Engineer: The target is a putative phage protein from Xenorhabdus bovienii: MKSLTLTIQKIIDIAKFAGLHIENQEIDTNAEFIIRKDVDVLQDDGSVYTGLVVFDAEYPEEGAMPIE

The starting binder is an antibody Fv: VH: QVQLLESGGKLVKPGGSLRLSCAASGFTFSDYHMIWIRQAPGKGLEWISYITADSDKIIYADSLMGRFTISRDNAKNSLYLQMNSLRTEDTAVYYCARENFSEDDYFGPSRGLGHWGQGTLVTVSS VL: DIVMTQSPLSLPVTPGEPASISCRSSQSVRKFGGYIFIEWYLQKPGQSPQLLIYLVSNRASGVPDRFSGSGSGTDFTLKISRVEAEDAGVYYCMQRDRRRYTFGGGTKVEIK

The two are predicted to dock like this:
């Protein structure tokens, strides 16, 4: 299983590399998000999405966002 | 069937201590985060504390930090609330609740507090 | 700290009529991963609270389709399309953010 762990600082660095401006200083920039492939997510209609997602490593109960 | 049953509520004098228990059955207790919520007589609901399935993270309502301690014993399927330095304003029915989220199922956001116990009454009075 | 304010405080309703309960947050409710963690609970007389709605608009298992939730930003609404006698009780909205929970003050629905 392949996973990629990014800190919020790394996510900010990527956004800045893409030309975006980020003004958030109230977030723990060491907080980690996990990008993982082949994750099964139960959707509201009862179907299962399987794919690449990102989620908060500390708060997985906050859900996962598809990355396509 | 998921069941939660609180116990230990009784009359206690101000400054006293009391330990509440919540017995869980009908699900794999060690997979679920657990919460304490209280309700003073004739009043609304107030969140008290949160504990993760493995006890790795514990969170208290800011106004209660330092007087109450949440814990769990996954081998006994039990959740606890140790209450110290009790005050009259701690008089309430105390509920345990289960968050509807488990990493061992399909991934997704929490679907709320789907299961509550019946509550146990704590009365703090001279 | 976020404050959840419900209105009305008391709502007398004739059976068969619609009801609407408002919940307003003191700050814009955090949107995480596209999710808004607003929930509605009913506490019937003499009972523990029960979950009705999660994630603003999703009905919990076993909740009749006469209950619906909506809203965004700071304003959230629970609607009962046709109130029944068993719907009497106190309704609470609740906001959740990273393991912290804040309840609204409650709305007492009474059947006339």
């Amino acid at each position: 299983m392949k996973s990629l762990t990014l800190t919020i600082q790394k996510i900010i660095d990527i956004a800045k590399f893409a030309g975006l401006h980020i003004e958030n200083q109230e977030i723990d920039t060491n907080a980690e998000f996990i990008i993982r492939k082949d994750v099964d997510v139960l959707q509201d209609d009862g179907s299962v999405y399987t794919g690449l997602v990102v989620f908060d490593a500390e708060y997985p109960e906050e859900g996962a966002m598809p990355i396509e | 069937q998921v069941q939660l049953l609180e116990s230990g509520g009784k009359l206690v004098k101000p400054g006293g201590s009391l330990r509440l228990s919540c017995a869980a059955s009908g699900f794999t207790f060690s997979d679920y985060h657990m919460i304490w919520i209280r309700q003073a007589p004739g009043k609304g609901l107030e969140w008290i504390s949160y504990i993760t399935a493995d006890s790795d993270k514990i969170i208290y309502a800011d106004s209660l930090m330092g007087r109450f301690t949440i814990s769990r014993d996954n081998a006994k399927n039990s959740l606890y609330l140790q209450m110290n330095s009790l005050r009259t304003e701690d008089t309430a029915v105390y509920y345990c609740a289960r968050e509807n989220f488990s990493e061992d199922d399909y991934f997704g956001p929490s679907r709320g507090l789907g299961h509550w116990g019946q509550g146990t009454l704590v009365t703090v009075s001279s | 700290d976020i404050v959840m304010t419900q209105s009305p405080l008391s709502l007398p309703v004739t059976p068969g009529e619609p009801a609407s309960i408002s919940c307003r947050s003191s700050q814009s409710v955090r949107k995480f991963g596209g999710y808004i963690f607003i929930e509605w609970y009913l506490q019937k007389p003499g009972q523990s609270p029960q979950l009705l709605i999660y994630l603003v608009s999703n009905r919990a298992s076993g909740v009749p389709d006469r209950f619906s939730g909506s809203g965004s930003g700071t304003d959230f609404t629970l609607k009962i399309s046709r109130v029944e006698a068993e719907d009497a009780g106190v309704y609470y909205c609740m906001q959740r953010d990273r393991r912290r929970y804040t309840f609204g003050g409650g709305t007492k629905v009474e059947i006339k």

What does the site look like?

Analyst: It centres on an acidic stretch of the target, E58, Y59, P60, E61 and E62, gripped by CDR-H3 of the heavy chain (HC) and CDR-L1 and CDR-L3 of the light chain (LC). CDR-H3 also reaches the target strand around V39 to L42. Numbering is sequential along each chain, and residues without HC or LC are the target's. Every structure and outcome here is a model's prediction, not a laboratory measurement.

Engineer: What do HC S110Y and LC D97N do?

Analyst: The variant ranks about level with the start, which remains the incumbent. HC Y110 keeps the backbone hydrogen bond to E61 and adds side-chain contact, while LC N97 removes a negative charge near E62. Other CDR-L1 contacts are lost, perhaps offsetting this.

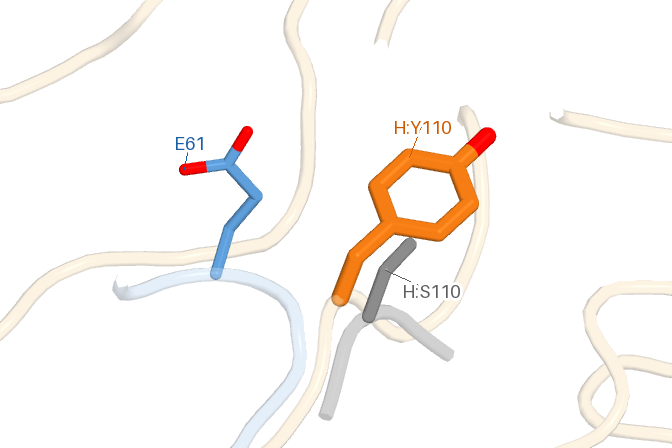
HC S110Y beside target E61, with the old side chain gray, the new one orange and the target blue. These views use one predicted model apiece and draw its polar contacts as dashes; the text goes by what most predictions agree on, which may be fewer bonds.

Engineer: How about HC S55G, HC Y106P and LC F32R?

Analyst: This ranks better and becomes the incumbent. HC P106 keeps L42 but gives up D40 and V48, LC R32 still lies against E62 but leaves F33, and HC H33 gains a hydrogen bond to E61. HC position 55 has no steady contact either way. Arginine plausibly suits the acidic surface, though no change is isolated.

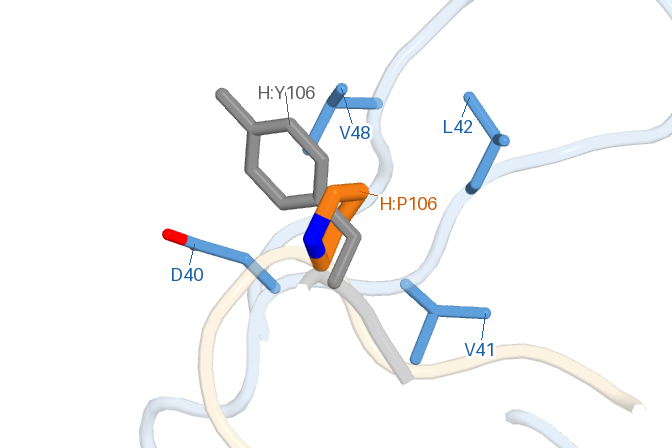
HC Y106P with target D40, V41, L42 and V48.

Engineer: And HC E99D, LC V29I and LC R32Y?

Analyst: They are predicted to be tolerated, without displacing the incumbent. HC D99 still only grazes E61, and LC I29 stays off the target. LC Y32 rests against E62 as arginine does, so a positive charge seems dispensable there.

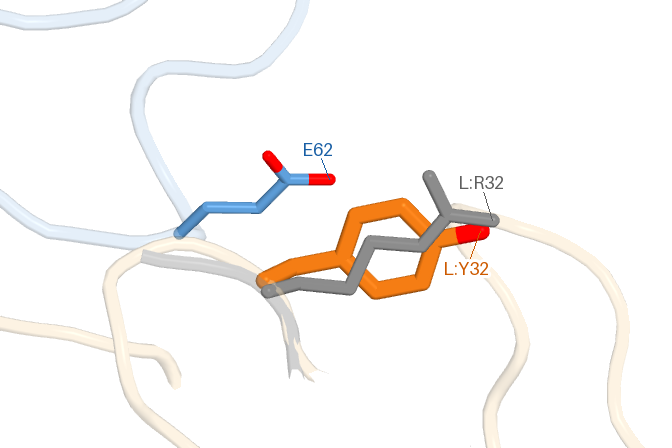
LC R32Y beside target E62.

Engineer: What about HC K57Y, HC E99Q and LC R32E?

Analyst: The variant comes out behind in the prediction. HC Y57 gains contact with E58 and a hydrogen bond to Y59, but HC Q99 leaves E61, and HC F101 loses P60 and E61. LC E32 withdraws from E62, possibly through repulsion between acids.

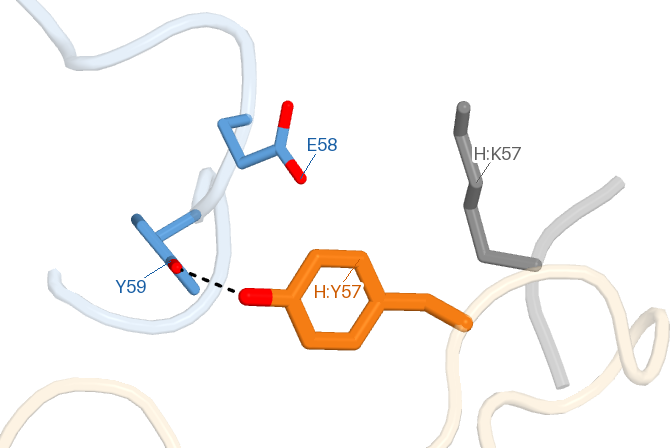
HC K57Y with target E58 and Y59.

Engineer: Suppose we take HC Y50F, HC F101I and LC R99K.

Analyst: That ranks far worse, and the model cannot place the binder reliably. In the incumbent, HC Y50 skims E61, HC F101 covers P60 and E61, and LC R99 forms salt bridges with E58 and E61. All three changes converge on E61, so blame is hard to assign.

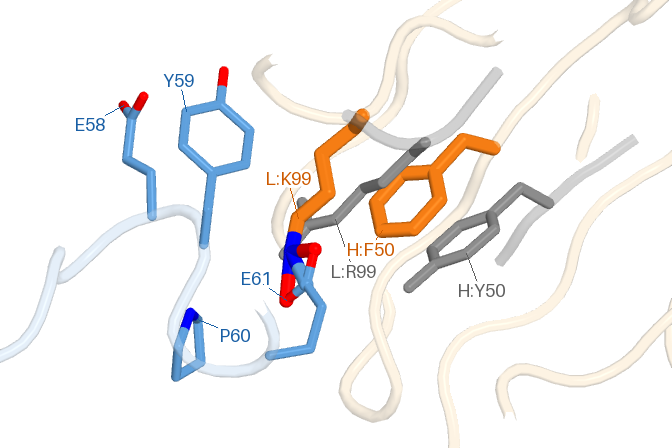
LC R99K and HC Y50F with target E58 to E61.

Engineer: What happens with HC E99S, LC Y35L and LC R99I?

Analyst: They are expected to hurt badly, leaving no trustworthy pose. HC E99 and LC Y35 are marginal contacts, so the likelier cause is LC I99, which cannot form arginine's salt bridges.

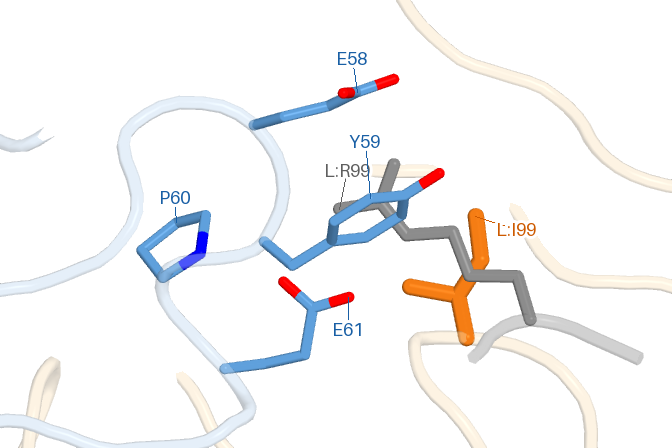
LC R99I with target E58 to E61.

Engineer: And LC R32W, LC G33L and LC F37L?

Analyst: The prediction puts this far behind, with the binding position unresolved. All three original residues sit by E62. Extra bulk at LC 32 and 33 may crowd it, while LC L37 removes a neighbouring ring.

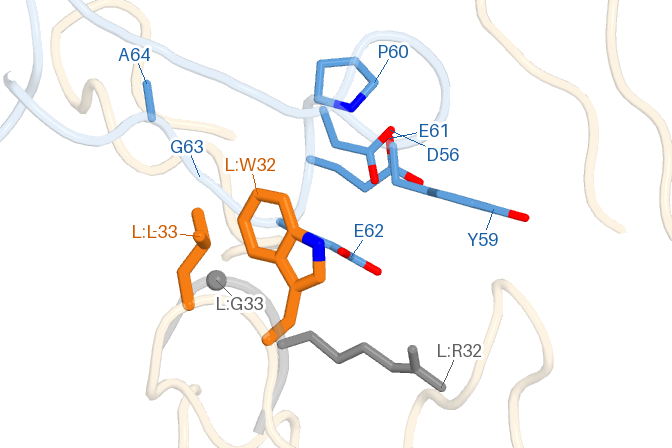
LC R32W and LC G33L, overlaid on the incumbent's pose, with target D56 and Y59 to A64.

Engineer: How do HC F101W, HC P106R and HC F107Y fare?

Analyst: They are predicted to be advantageous, and make the new incumbent. HC W101 lays a broader ring over P60 and E61. HC Y107 keeps V39, F55 and A64, hydrogen-bonds to R36, and trades backbone bonds with D40 and L42 for pairing with A64. LC R32 gains salt bridges to D56 and E62. HC R106 leaves L42 and sits near the like-charged R36, so the gain may come despite it.

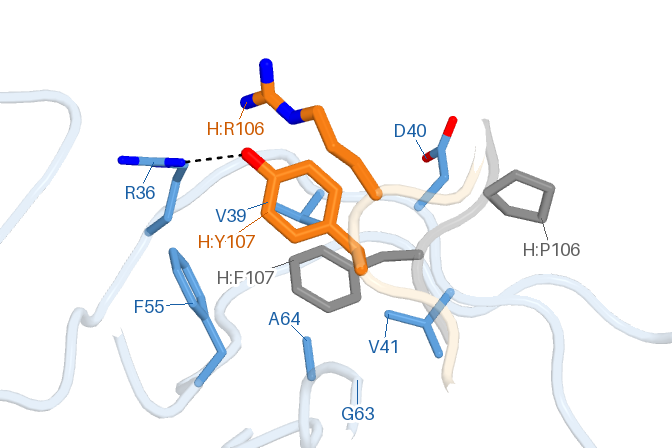
HC F107Y and HC P106R with target residues including R36, V39, F55 and A64.

Engineer: What of HC R106K, HC G108D and LC R98P?

Analyst: This variant ranks worse. HC K106 has no steady contact, and HC D108 brings an acid near E61. LC P98 still meets Y59, but the backbone hydrogen bond to E62 is gone, as fits proline's missing amide hydrogen.

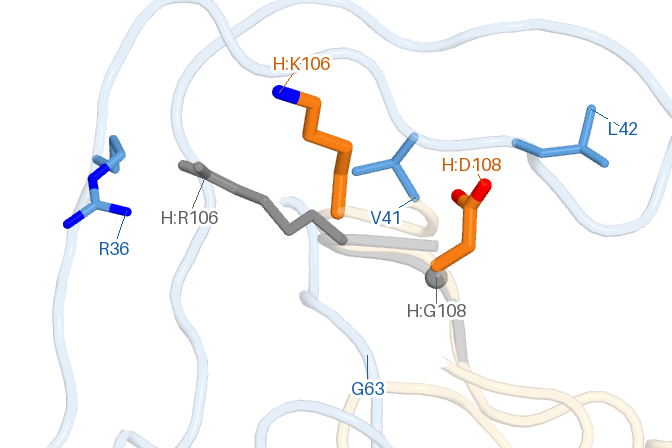
HC G108D and HC R106K with target R36, V41, L42 and G63.

Engineer: And HC P109I with LC Y35G?

Analyst: The pair is expected to hurt. HC I109 presses closer to E62 and G63, but LC G35 loses tyrosine's light contacts, and LC R32 loses its salt bridges. Removing proline and adding glycine may loosen both loops.

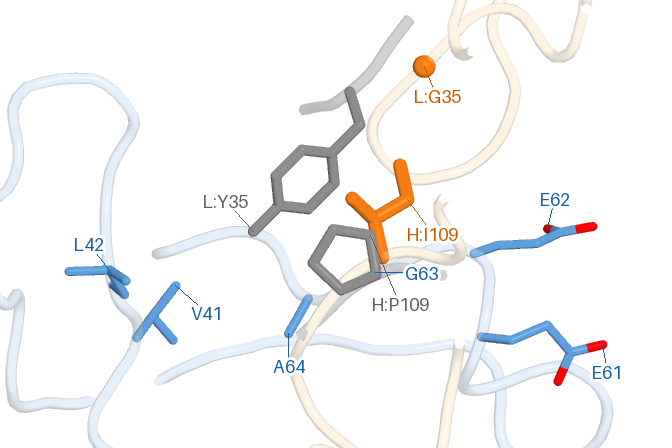
HC P109I and LC Y35G with target V41, L42 and E61 to A64.

Engineer: What about HC K57F, HC Y107R and LC R98L?

Analyst: These are predicted to be severely damaging. HC F57 forfeits the salt bridge to E58. HC R107 abandons the patch of R36, V39, F55 and A64, which probably wants a ring rather than another positive charge. LC L98 keeps Y59 but loses the bond to E62.

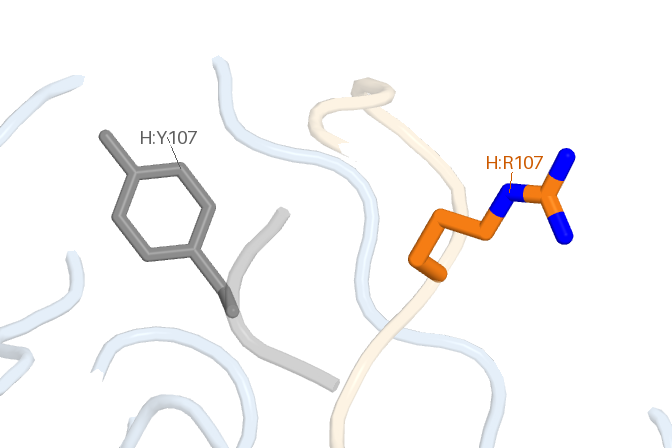
HC Y107R, with the incumbent overlaid on the variant's pose.

Engineer: How about HC Y107K, LC G33S and LC F37L?

Analyst: The variant ranks worse. HC K107 also vacates that patch, and LC R32 loses E62. LC S33 gains G63, A64 and a hydrogen bond to the E62 backbone, and LC L37 still meets E62, but that apparently cannot compensate.

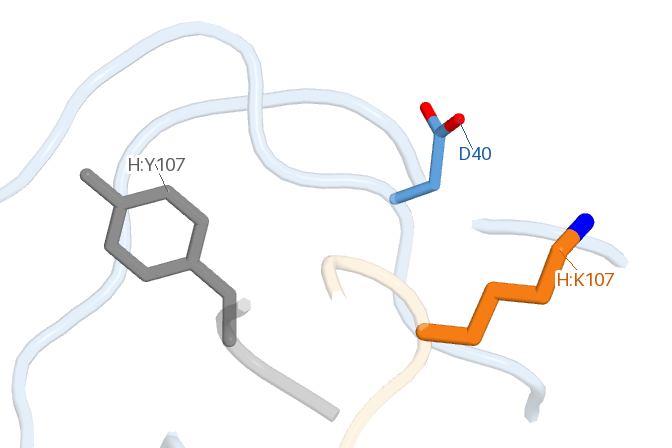
HC Y107K near target D40, with the incumbent overlaid on the variant's pose.

Engineer: And HC S110G, LC F37S and LC R99N?

Analyst: This comes out far behind in the prediction. HC G110 preserves the backbone bond to E61, but LC S37 no longer reaches E62. LC N99 keeps Y59 and hydrogen-bonds to E61, yet loses its salt bridges, and HC K57 also releases E58. The acidic stretch seems left short of partners.

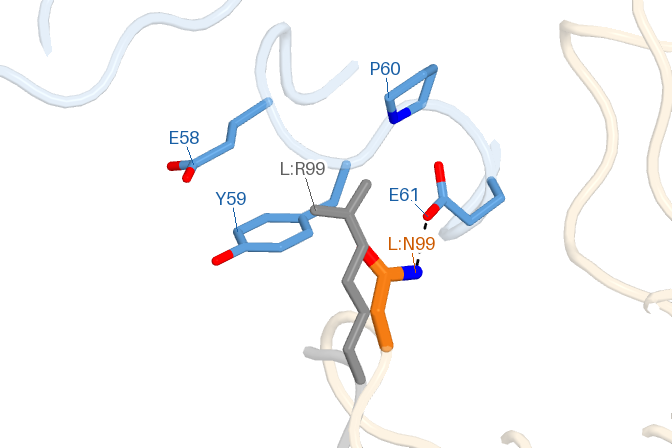
LC R99N with target E58 to E61.

Engineer: What do LC Y35F and LC R98T do?

Analyst: The ranking hardly moves, so the incumbent stays. LC F35 brushes E62 to A64 much as tyrosine does, and LC T98 retains Y59 and the backbone bond to E62. Neither the LC 35 hydroxyl nor the LC 98 charge appears necessary.

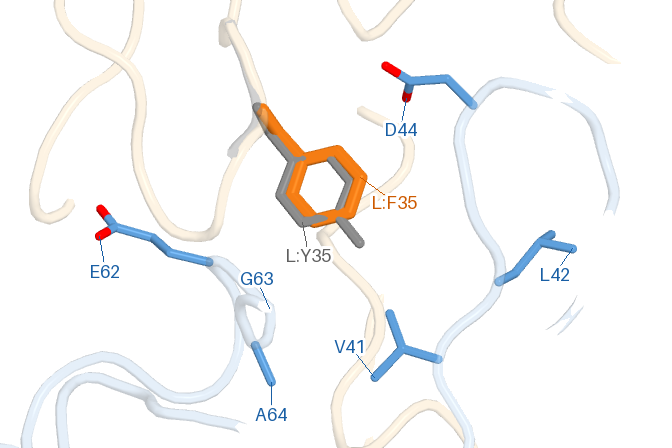
LC Y35F with target V41, L42, D44 and E62 to A64.

Engineer: And LC G33A with LC R98Q?

Analyst: They are expected to help, and this becomes the incumbent. LC A33 settles against G63 and A64, where glycine makes only glancing contact, so its methyl may fill a small gap. LC Q98 keeps Y59 without the backbone bond to E62, suggesting that losing this bond does not by itself explain earlier setbacks.

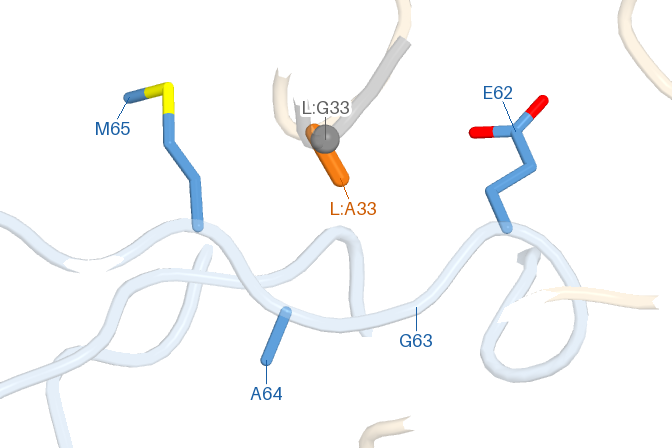
LC G33A with target E62 to M65.

Engineer: How do HC W101Y, HC R106L and LC D97S compare?

Analyst: They rank worse. HC Y101 still covers P60 and E61, while HC L106 and LC S97 remove like-charge pairings with R36 and E62. The contacts do not explain the drop, though the smaller ring may matter.

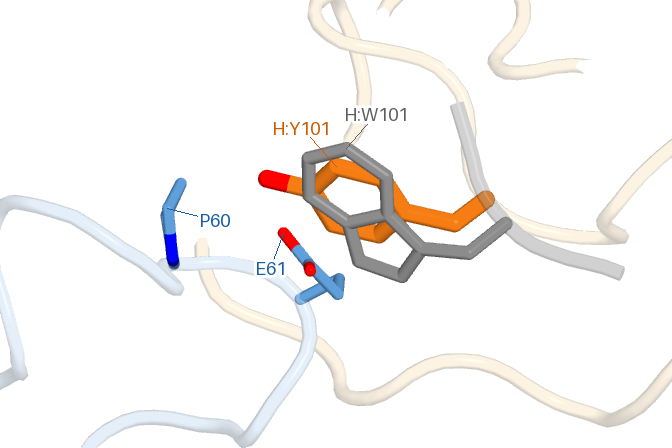
HC W101Y with target P60 and E61.

Engineer: What about HC G108L, LC G34E and LC R99K?

Analyst: They are predicted to be neutral, and are not kept. HC L108 makes only light contact, and LC E34 moves onto M65. LC K99 loses E58 but keeps Y59 and the E61 salt bridge, so lysine alone probably does not explain the earlier collapse.

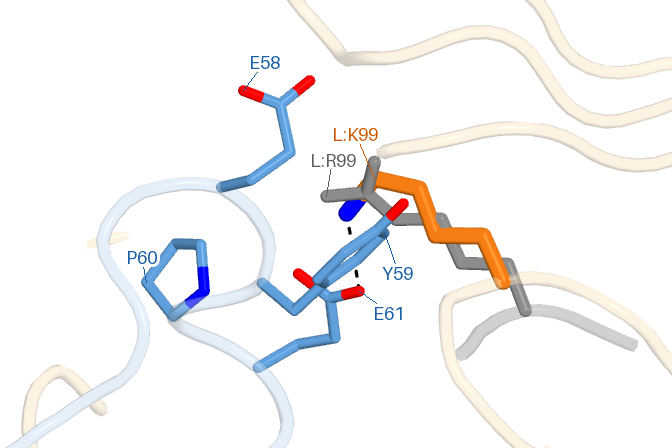
LC R99K with target E58 to E61.

Engineer: Which design is best overall?

Analyst: The one carrying HC S55G, F101W, Y106R and F107Y with LC F32R, G33A and R98Q. It ranks far better than the start, with a confidently predicted interface: VH: QVQLLESGGKLVKPGGSLRLSCAASGFTFSDYHMIWIRQAPGKGLEWISYITADGDKIIYADSLMGRFTISRDNAKNSLYLQMNSLRTEDTAVYYCARENWSEDDRYGPSRGLGHWGQGTLVTVSS VL: DIVMTQSPLSLPVTPGEPASISCRSSQSVRKRAGYIFIEWYLQKPGQSPQLLIYLVSNRASGVPDRFSGSGSGTDFTLKISRVEAEDAGVYYCMQRDQRRYTFGGGTKVEIK

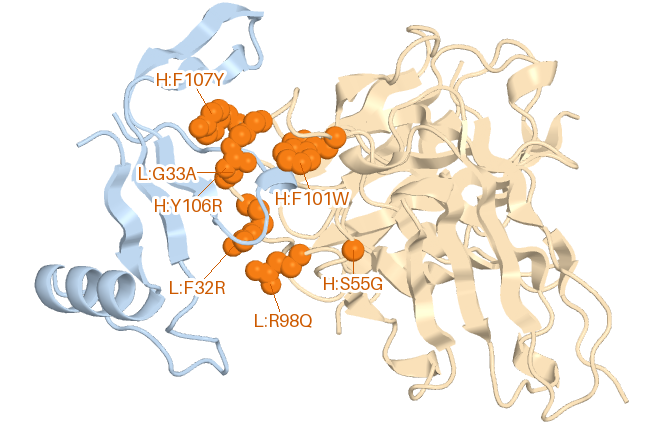
The final complex, target pale blue and binder pale orange, with side chains that differ from the start as orange spheres.

Engineer: So what does this target want?

Analyst: Since the changes come in groups, these are inferences. The predictions favor positive charge facing E58 and E61, especially arginine or possibly lysine at LC 99, supported by HC K57. They favor aromatic rings too: tryptophan at HC 101 over P60 and E61, tyrosine at HC 107 against R36, V39, F55 and A64, and phenylalanine at LC 37 beside E62. LC 32 suits arginine near D56 and E62, LC 33 a small alanine, and LC 98 an uncharged polar residue by Y59. They disfavor neutral residues at LC 99, basic ones at HC 107, an acid at LC 32, bulk at LC 33, and shrinking LC 35 or 37.